A nanobody against GrpE, side chain by side chain

How do you hold on to a surface that is greasy in one place and carries opposite charges close together in another? Our site offers valines, prolines and a phenylalanine, along with exposed backbone, glutamates and lysines. A side chain that suits one neighbor may disagree with the next. The target is the molecular chaperone GrpE from Crocosphaera watsonii, and the binder is a nanobody of 122 residues. Every structure and every change in binding here comes from prediction, with nothing measured.

The target sequence: MRPIFELLKQWGLEMKGTVGEVIPYNPQFHQLLEGGGHAEVGEPVIIRYVGYDHDHKLLYRPKVSPVKKDEETTTTTN

The starting nanobody: QVQLQESGGGLVQAGGSLRLSCAAAGRTDSIYSMGWFRQAPGKEREFVGTMRWRKGRRYYADSVKGRFIISRDNAKNTVYLQMNSLKPEDTAVYYCAAYTYNYRTGNFETYWGQGTQVTVSS

Folding the sequences together gives this model.
């Protein structure tokens, strides 16, 4: 008997993102984790929890947290 | 789009240094950031670092912070990865990535190079 999760995939449920993947942040497609800090659009974020699609419609956005900025860059660019 | 060409990989002893280059061609005016990823055999691709193109802001994975430095050519469109104090666990295929913003879709597109092998022997 197939696992229920595999059956849901056949019916159009797909995981979104890969845990540990680093991608440019887009708030339309990614949810920042509470307490994880802030990211501007385009800054690198790490996927901590996958999201889910059903039939090409996003049900839950992947949850992400920011990659730490280099401190030398942070102290000199503002 | 954007075409990426890495160079500079090779064999180096632990504790040594190596500099990778990535030249971008094509619609390079759309580049938002460029960066480096790596993949060791049997492992998933791992983030190494990225640089915001206009602001020059840099971001690094904790495993390489303090040892690796991302820089760019002032003439433009080339990003470098200076790898110092290399360890055997840094052995991987290193990939250059470019992120472009597509205003029509409201999302980023990622372009990848072909990869260059870095091997660190003990």
């Amino acid at each position: 008997m197939r696992p229920i999760f595999e059956l849901l995939k056949q019916w159009g449920l797909e995981m979104k993102g890969t845990v540990g993947e680093v991608i440019p942040y887009n708030p339309q497609f990614h949810q920042l984790l509470e307490g994880g800090g802030h990211a501007e659009v385009g800054e690198p974020v790490i996927i901590r929890y996958v999201g889910y699609d059903h039939d090409h419609k996003l049900l839950y956005r992947p949850k992400v947290s920011p990659v730490k900025k280099d401190e030398e860059t942070t102290t000199t660019t503002n | 789009q954007v075409q990426l060409q890495e160079s500079g990989g090779g064999l180096v002893q632990a504790g040594g240094s190596l500099r990778l280059s990535c030249a971008a061609a094509g619609r390079t005016d759309s580049i938002y950031s460029m960066g480096w990823f790596r993949q060791a055999p049997g492992k998933e691709r791992e983030f190494v670092g990225t640089m915001r193109w206009r602001k020059g802001r840099r971001y690094y994975a904790d495993s390489v912070k303090g040892r690796f430095i991302i820089s760019r050519d002032n003439a433009k469109n080339t990003v470098y990865l200076q790898m110092n104090s290399l360890k055997p666990e840094d052995t991987a295929v290193y990939y250059c990535a470019a992120y472009t913003y597509n205003y029509r879709t409201g999302n980023f597109e990622t372009y990848w190079g072909q990869g260059t092998q870095v091997t660190v022997s003990s």

Numbering runs sequentially along each chain, without an antibody scheme. The nanobody uses all three binding loops, CDR1, CDR2 and CDR3, while its framework Phe47 rests on target Val22 and Val67. Mutations are always in the nanobody, and each design is built from, and compared with, the best design so far.

We begin with Thr50→Ile + Tyr99→Met. Thr50, in CDR2, rests on target Pro44, and Tyr99, in CDR3, lies against target Pro24. The design is predicted to bind more weakly, and it has no reliable placement on the target. Prolines pair well with flat aromatic rings, so a flexible methionine may be a poor substitute, though the isoleucine could also be responsible.

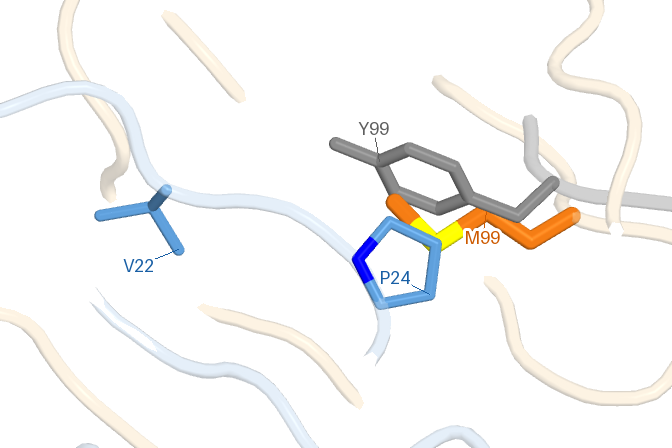
Tyr99→Met near Val22 and Pro24, with the old side chain in gray, the new one in orange and target residues in blue. These views use one predicted model apiece and draw its polar contacts as dashes; the discussion ignores those that don't recur across predictions.

Next is Tyr32→Lys + Phe108→Lys. Tyr32, in CDR1, hydrogen bonds to the backbone of target Val41 and touches Gly42, while Phe108, in CDR3, covers target Pro24, Val41 and Gly42. Predicted affinity decreases, and the docking becomes uncertain. Putting charges against this largely nonpolar patch probably costs them water without offering a partner in return.

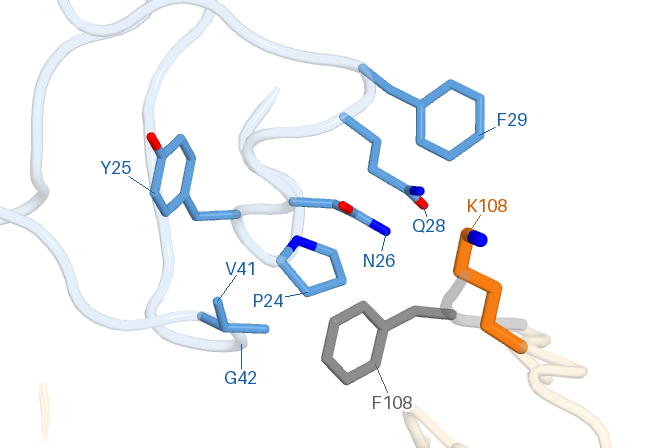
Phe108→Lys, overlaid on the earlier pose, near target Pro24, Val41 and Gly42.

Now consider Arg58→Leu + Tyr59→Met, both in CDR2. Arg58 makes a backbone-to-backbone hydrogen bond with target Asp70. Tyr59 hydrogen bonds to target Glu43 and also lies against Pro44, Val67 and Lys69. The predicted effect is negative, with no dependable pose. Methionine has neither the hydroxyl nor the broad face of tyrosine, which is one plausible cause.

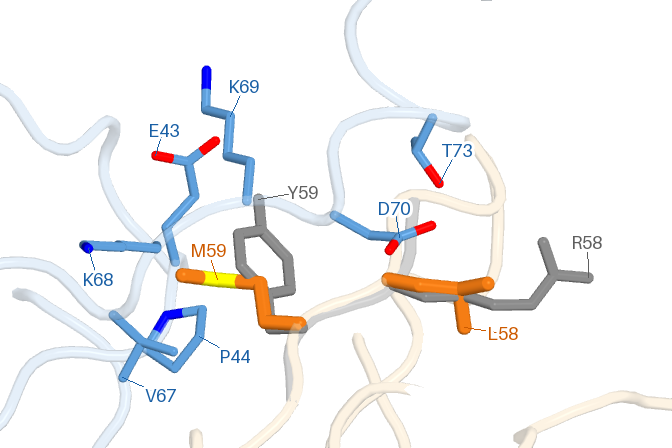
Arg58→Leu + Tyr59→Met, overlaid on the earlier pose, near target Glu43, Pro44, Lys69 and Asp70.

Thr50→Met + Phe108→Val changes the residue on target Pro44 and the ring over target Pro24, Val41 and Gly42. This design is predicted to bind more weakly, and its position is unresolved. Both new side chains are hydrophobic, so greasiness alone seems insufficient. Valine may be too short to span the patch, or methionine too long for its place.

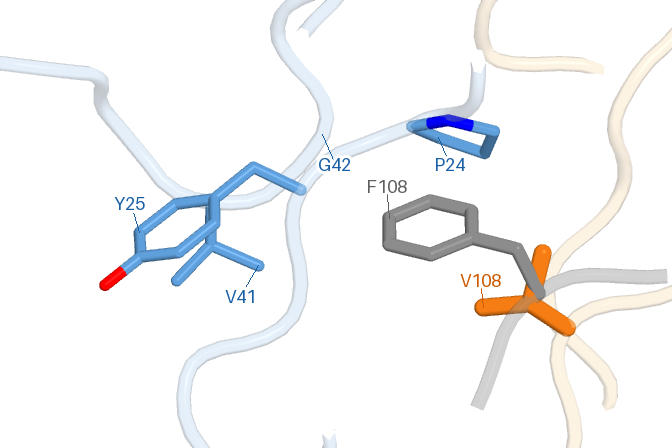
Phe108→Val, overlaid on the earlier pose, near target Pro24, Val41 and Gly42.

With Arg57→Gln + Tyr59→Asp, we alter the tyrosine bonded to target Glu43 and a CDR2 arginine in a mixed environment. Arg57 forms a salt bridge with Glu43 but also presses against the like-charged target Lys69. Predicted affinity falls, and no clear complex emerges. Aspartate would bring negative charge toward Glu43 just as a compensating positive charge leaves.

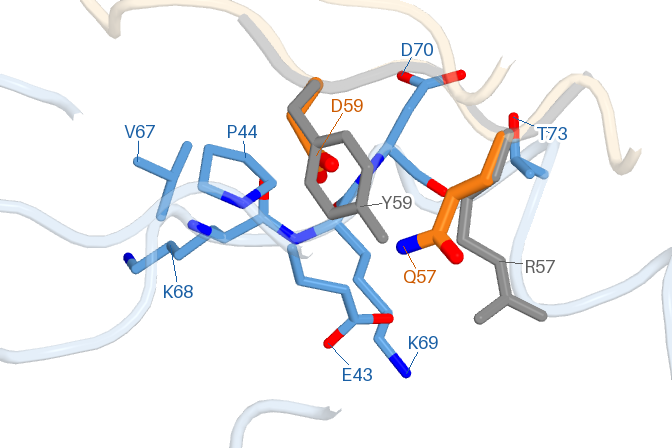
Arg57→Gln + Tyr59→Asp, overlaid on the earlier pose, near target Glu43, Val67 and Lys69.

Arg57→Gln + Arg58→Ser replaces the arginine between target Glu43 and Lys69 and its neighbor, whose backbone meets target Asp70. The predicted effect is negative, again without a trustworthy pose. Serine could still make a backbone hydrogen bond, so the cause may be the loss of long, positive side chains near acidic residues.

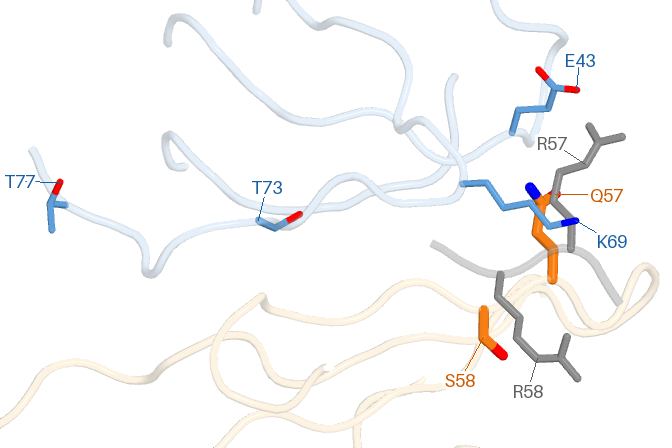
Arg57→Gln + Arg58→Ser near target Glu43, Lys69 and Thr73.

Over in CDR3, we have Gly106→Thr + Phe108→Tyr. The backbone of Gly106 hydrogen bonds to target Asn26, and Phe108 sits on the patch around target Pro24. Binding is predicted to weaken, and the arrangement is uncertain. Threonine may resist a backbone shape that glycine adopts easily, or the added hydroxyl at 108 may lack room.

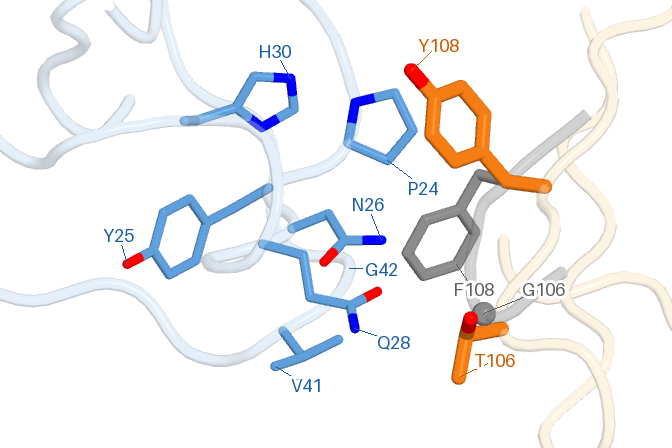
Gly106→Thr + Phe108→Tyr, overlaid on the earlier pose, near target Pro24, Asn26 and Val41.

Arg57→His + Tyr59→Arg changes two residues that each touch target Glu43 and Lys69. Predicted affinity decreases, leaving no convincing pose. In effect the positive charge moves to position 59, where it would still be near Lys69 and would replace a ring well suited to target Pro44 and Val67.

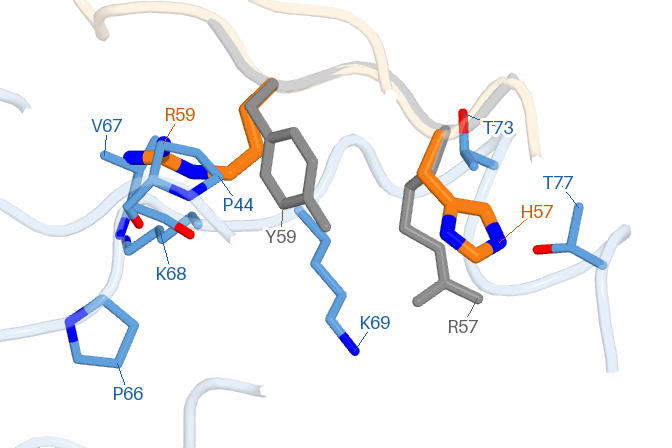
Arg57→His + Tyr59→Arg, overlaid on the earlier pose, near target Pro44, Val67 and Lys69.

In Arg52→His + Tyr59→His, the CDR2 arginine being replaced forms salt bridges with target Glu40 and Glu43, and the tyrosine hydrogen bonds to Glu43. The design is predicted to bind more weakly and cannot be placed with confidence. Histidine is shorter than either and mostly neutral, so it may not reproduce the reach of the tyrosine.

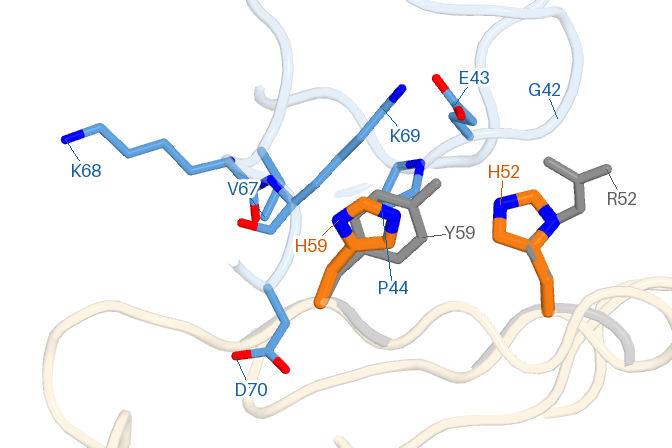
Arg52→His + Tyr59→His, overlaid on the earlier pose, near target Glu43, Pro44 and Lys69.

Then comes Arg58→Thr + Asn107→Phe. Arg58 pairs its backbone with target Asp70, while Asn107, in CDR3, hydrogen bonds to target Asn26 and touches Phe29. The predicted effect is negative, and the pose is unsettled. Phenylalanine might stack with Phe29, but its side chain cannot hydrogen bond as the amide does, which may matter more.

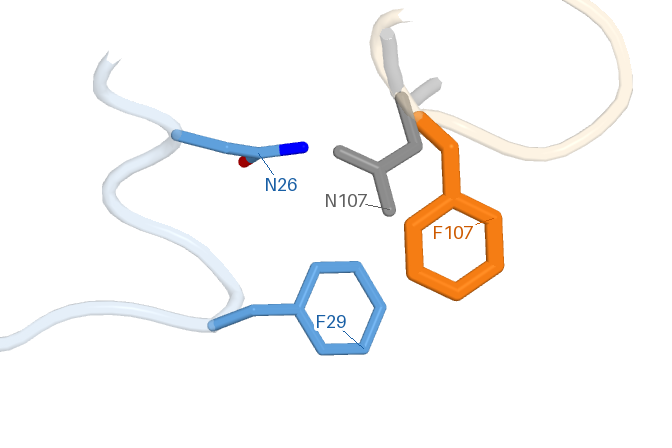
Asn107→Phe beside target Asn26 and Phe29.

Take Thr50→Val + Arg57→Tyr, which changes the threonine on target Pro44 and the arginine that bridges to target Glu43 while crowding Lys69. This design is predicted to bind more tightly, and it becomes the best design so far, so both mutations carry forward.

Val50 keeps the Pro44 contact, with a methyl in place of a hydroxyl and nearly the same shape. Tyr57 gives up the salt bridge but lies against Lys69 without repelling it, and aromatic faces generally suit lysine. Either could explain the gain. Elsewhere, nanobody Tyr59 now reaches target Lys68, and nanobody Tyr99 reaches target Ile23.

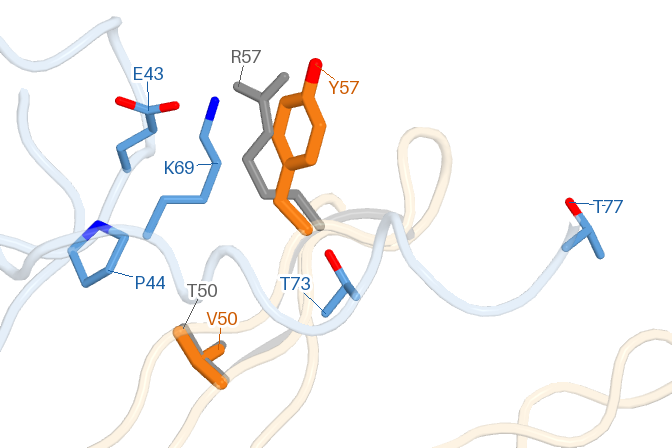
Thr50→Val + Arg57→Tyr near target Glu43, Pro44 and Lys69.

On this background we try Arg52→Ser + Gly106→Pro. Arg52 now only grazes target Glu40 and Glu43, while Gly106 keeps its backbone hydrogen bond to target Asn26. Predicted affinity decreases sharply, with no credible pose. Since the arginine has so little contact, suspicion falls on proline, which restricts the backbone and has no amide hydrogen to donate.

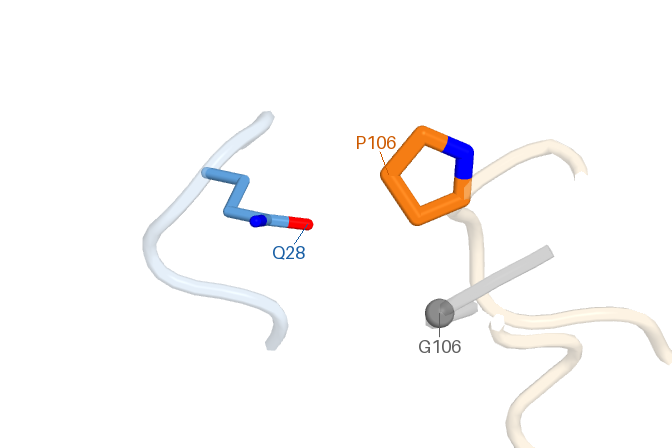
Gly106→Pro near target Gln28.

Tyr57→Trp + Asn107→Val changes the ring on target Lys69 and the amide beside target Asn26 and Phe29. The design is predicted to bind much more weakly, and its docking is unclear. Tryptophan preserves an aromatic face, whereas valine removes a hydrogen-bonding side chain. That makes position 107 the likelier cause, although this pair cannot prove it.

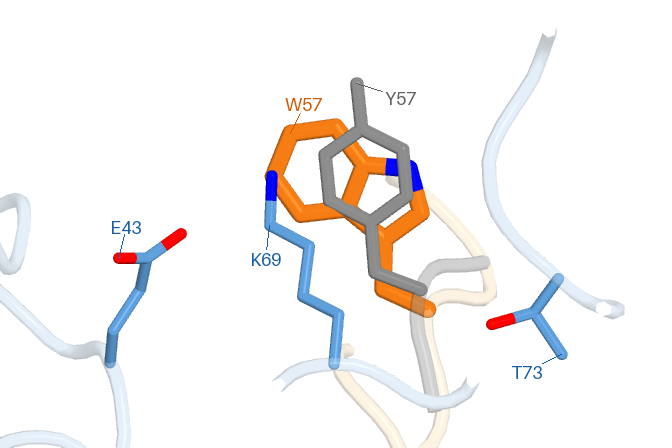
Tyr57→Trp near target Glu43, Lys69 and Thr73.

Next we look at Arg52→Asn + Arg58→Leu. Arg52 is at the fringe of target Glu40 and Glu43, and Arg58 now touches target Thr73 as well as bonding to the Asp70 backbone. The predicted effect is negative, without a reliable complex. The contacts offer no clear explanation, though Arg58 may suit this polar, acidic stretch better than leucine.

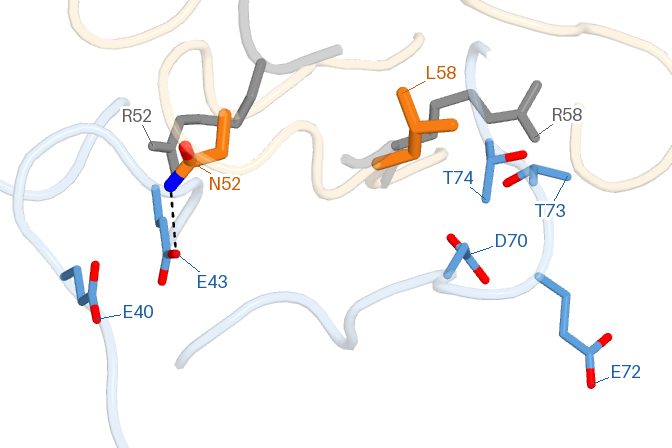
Arg52→Asn + Arg58→Leu near target Glu40, Glu43, Asp70 and Thr73.

Tyr57→Glu + Phe108→Gln exchanges the ring on target Lys69 and the ring over target Pro24, Val41 and Gly42. Predicted affinity drops steeply, and no firm pose is found. Glutamate might attract Lys69, but target Glu43 is nearby to repel it, and glutamine probably covers the nonpolar patch poorly.

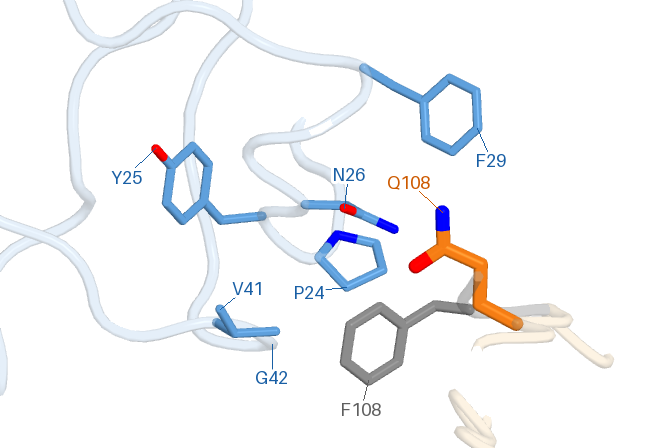
Phe108→Gln, overlaid on the earlier pose, near target Pro24, Val41 and Gly42.

Now to Tyr57→Arg + Tyr99→Phe. Tyr57 rests on target Lys69, and Tyr99 at this stage touches target Ile23 and Pro24 and hydrogen bonds to the Val22 backbone. The design is predicted to bind more weakly. Arg57 again sits against the like charge of Lys69, this time without its salt bridge to Glu43, while Phe99 keeps only the Pro24 contact. The repulsion is a plausible cause, but position 99 changes too.

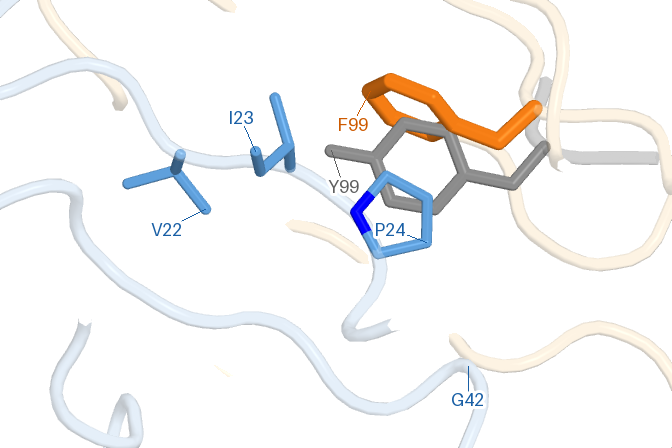
Tyr99→Phe near target Val22, Ile23 and Pro24.

Arg52→Ile + Tyr99→Phe pairs the same change beside target Val22, Ile23 and Pro24 with replacement of the arginine that brushes target Glu40 and Glu43. Predicted affinity increases, and both mutations enter the best design so far. Phe99 retains Pro24, while Ile52 makes only glancing contact with target Gly42 and Glu43, so the contacts do not explain the gain. Still, the hydroxyl at 99 appears dispensable, which points toward Arg57 as the liability in the previous design.

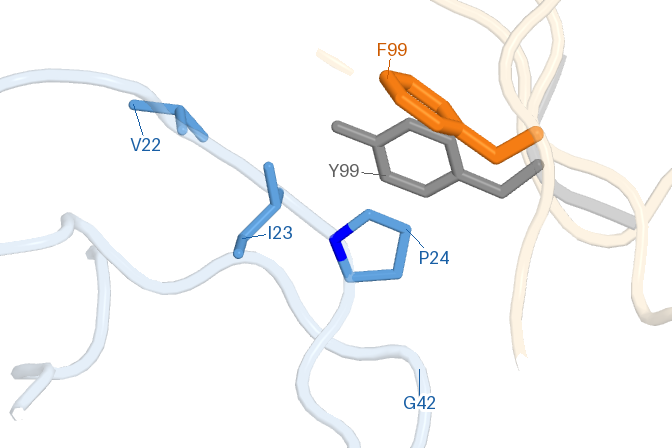
Tyr99→Phe with target Val22, Ile23, Pro24 and Gly42.

Consider Tyr32→Asn + Tyr57→Trp. Tyr32 hydrogen bonds to the backbone of target Val41 and touches Gly42, and Tyr57 lies on target Lys69. The predicted effect is positive, and both mutations are kept. Asn32 still touches Gly42 and now bonds to its backbone, while Trp57 spans both Glu43 and Lys69. The broader ring may cover these charged neighbors better, though the credit cannot be divided. Its tolerance here strengthens the case against Val107 in the earlier tryptophan design.

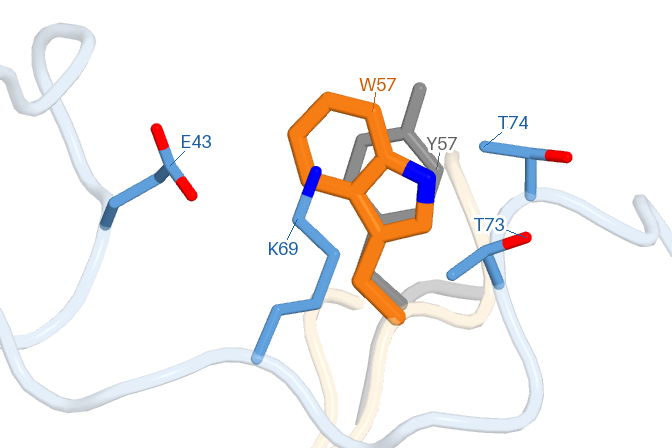
Tyr57→Trp near target Glu43, Lys69 and Thr73.

That design is the best overall. It carries Tyr32→Asn + Thr50→Val + Arg52→Ile + Arg57→Trp + Tyr99→Phe and is predicted to bind far more tightly than the start, with moderate confidence in the modelled interface.

Its sequence: QVQLQESGGGLVQAGGSLRLSCAAAGRTDSINSMGWFRQAPGKEREFVGVMIWRKGWRYYADSVKGRFIISRDNAKNTVYLQMNSLKPEDTAVYYCAAFTYNYRTGNFETYWGQGTQVTVSS

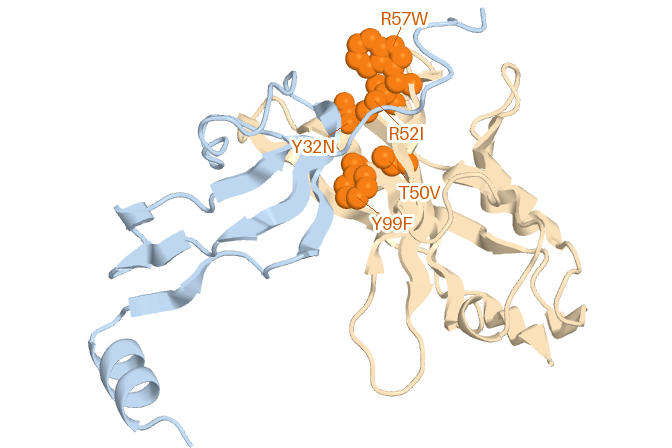
The whole final complex, with the target in pale blue, the nanobody in pale orange and side chains that differ from the start as orange spheres.

So what does this target want? The predictions favor aromatic rings over its prolines: nanobody Phe99 and Phe108 on target Pro24, and nanobody Tyr59 on target Pro44, with its hydroxyl bonded to Glu43. They favor a small nonpolar valine at position 50, and a neutral aromatic, tyrosine or tryptophan, at 57 against target Lys69. Isoleucine serves at 52, so the starting salt bridges appear unnecessary.

Around these, the predictions favor well-placed hydrogen bonds: nanobody Asn32 to the backbone of target Gly42, Gly106 and Asn107 to target Asn26, and the Arg58 backbone to target Asp70. They disfavor charge at 57 in the improved designs, smaller or more polar residues at 108, lysine at 32, and replacements at 58, 59, 106 or 107. Because the mutations all come in pairs, each preference remains an inference about predicted binding.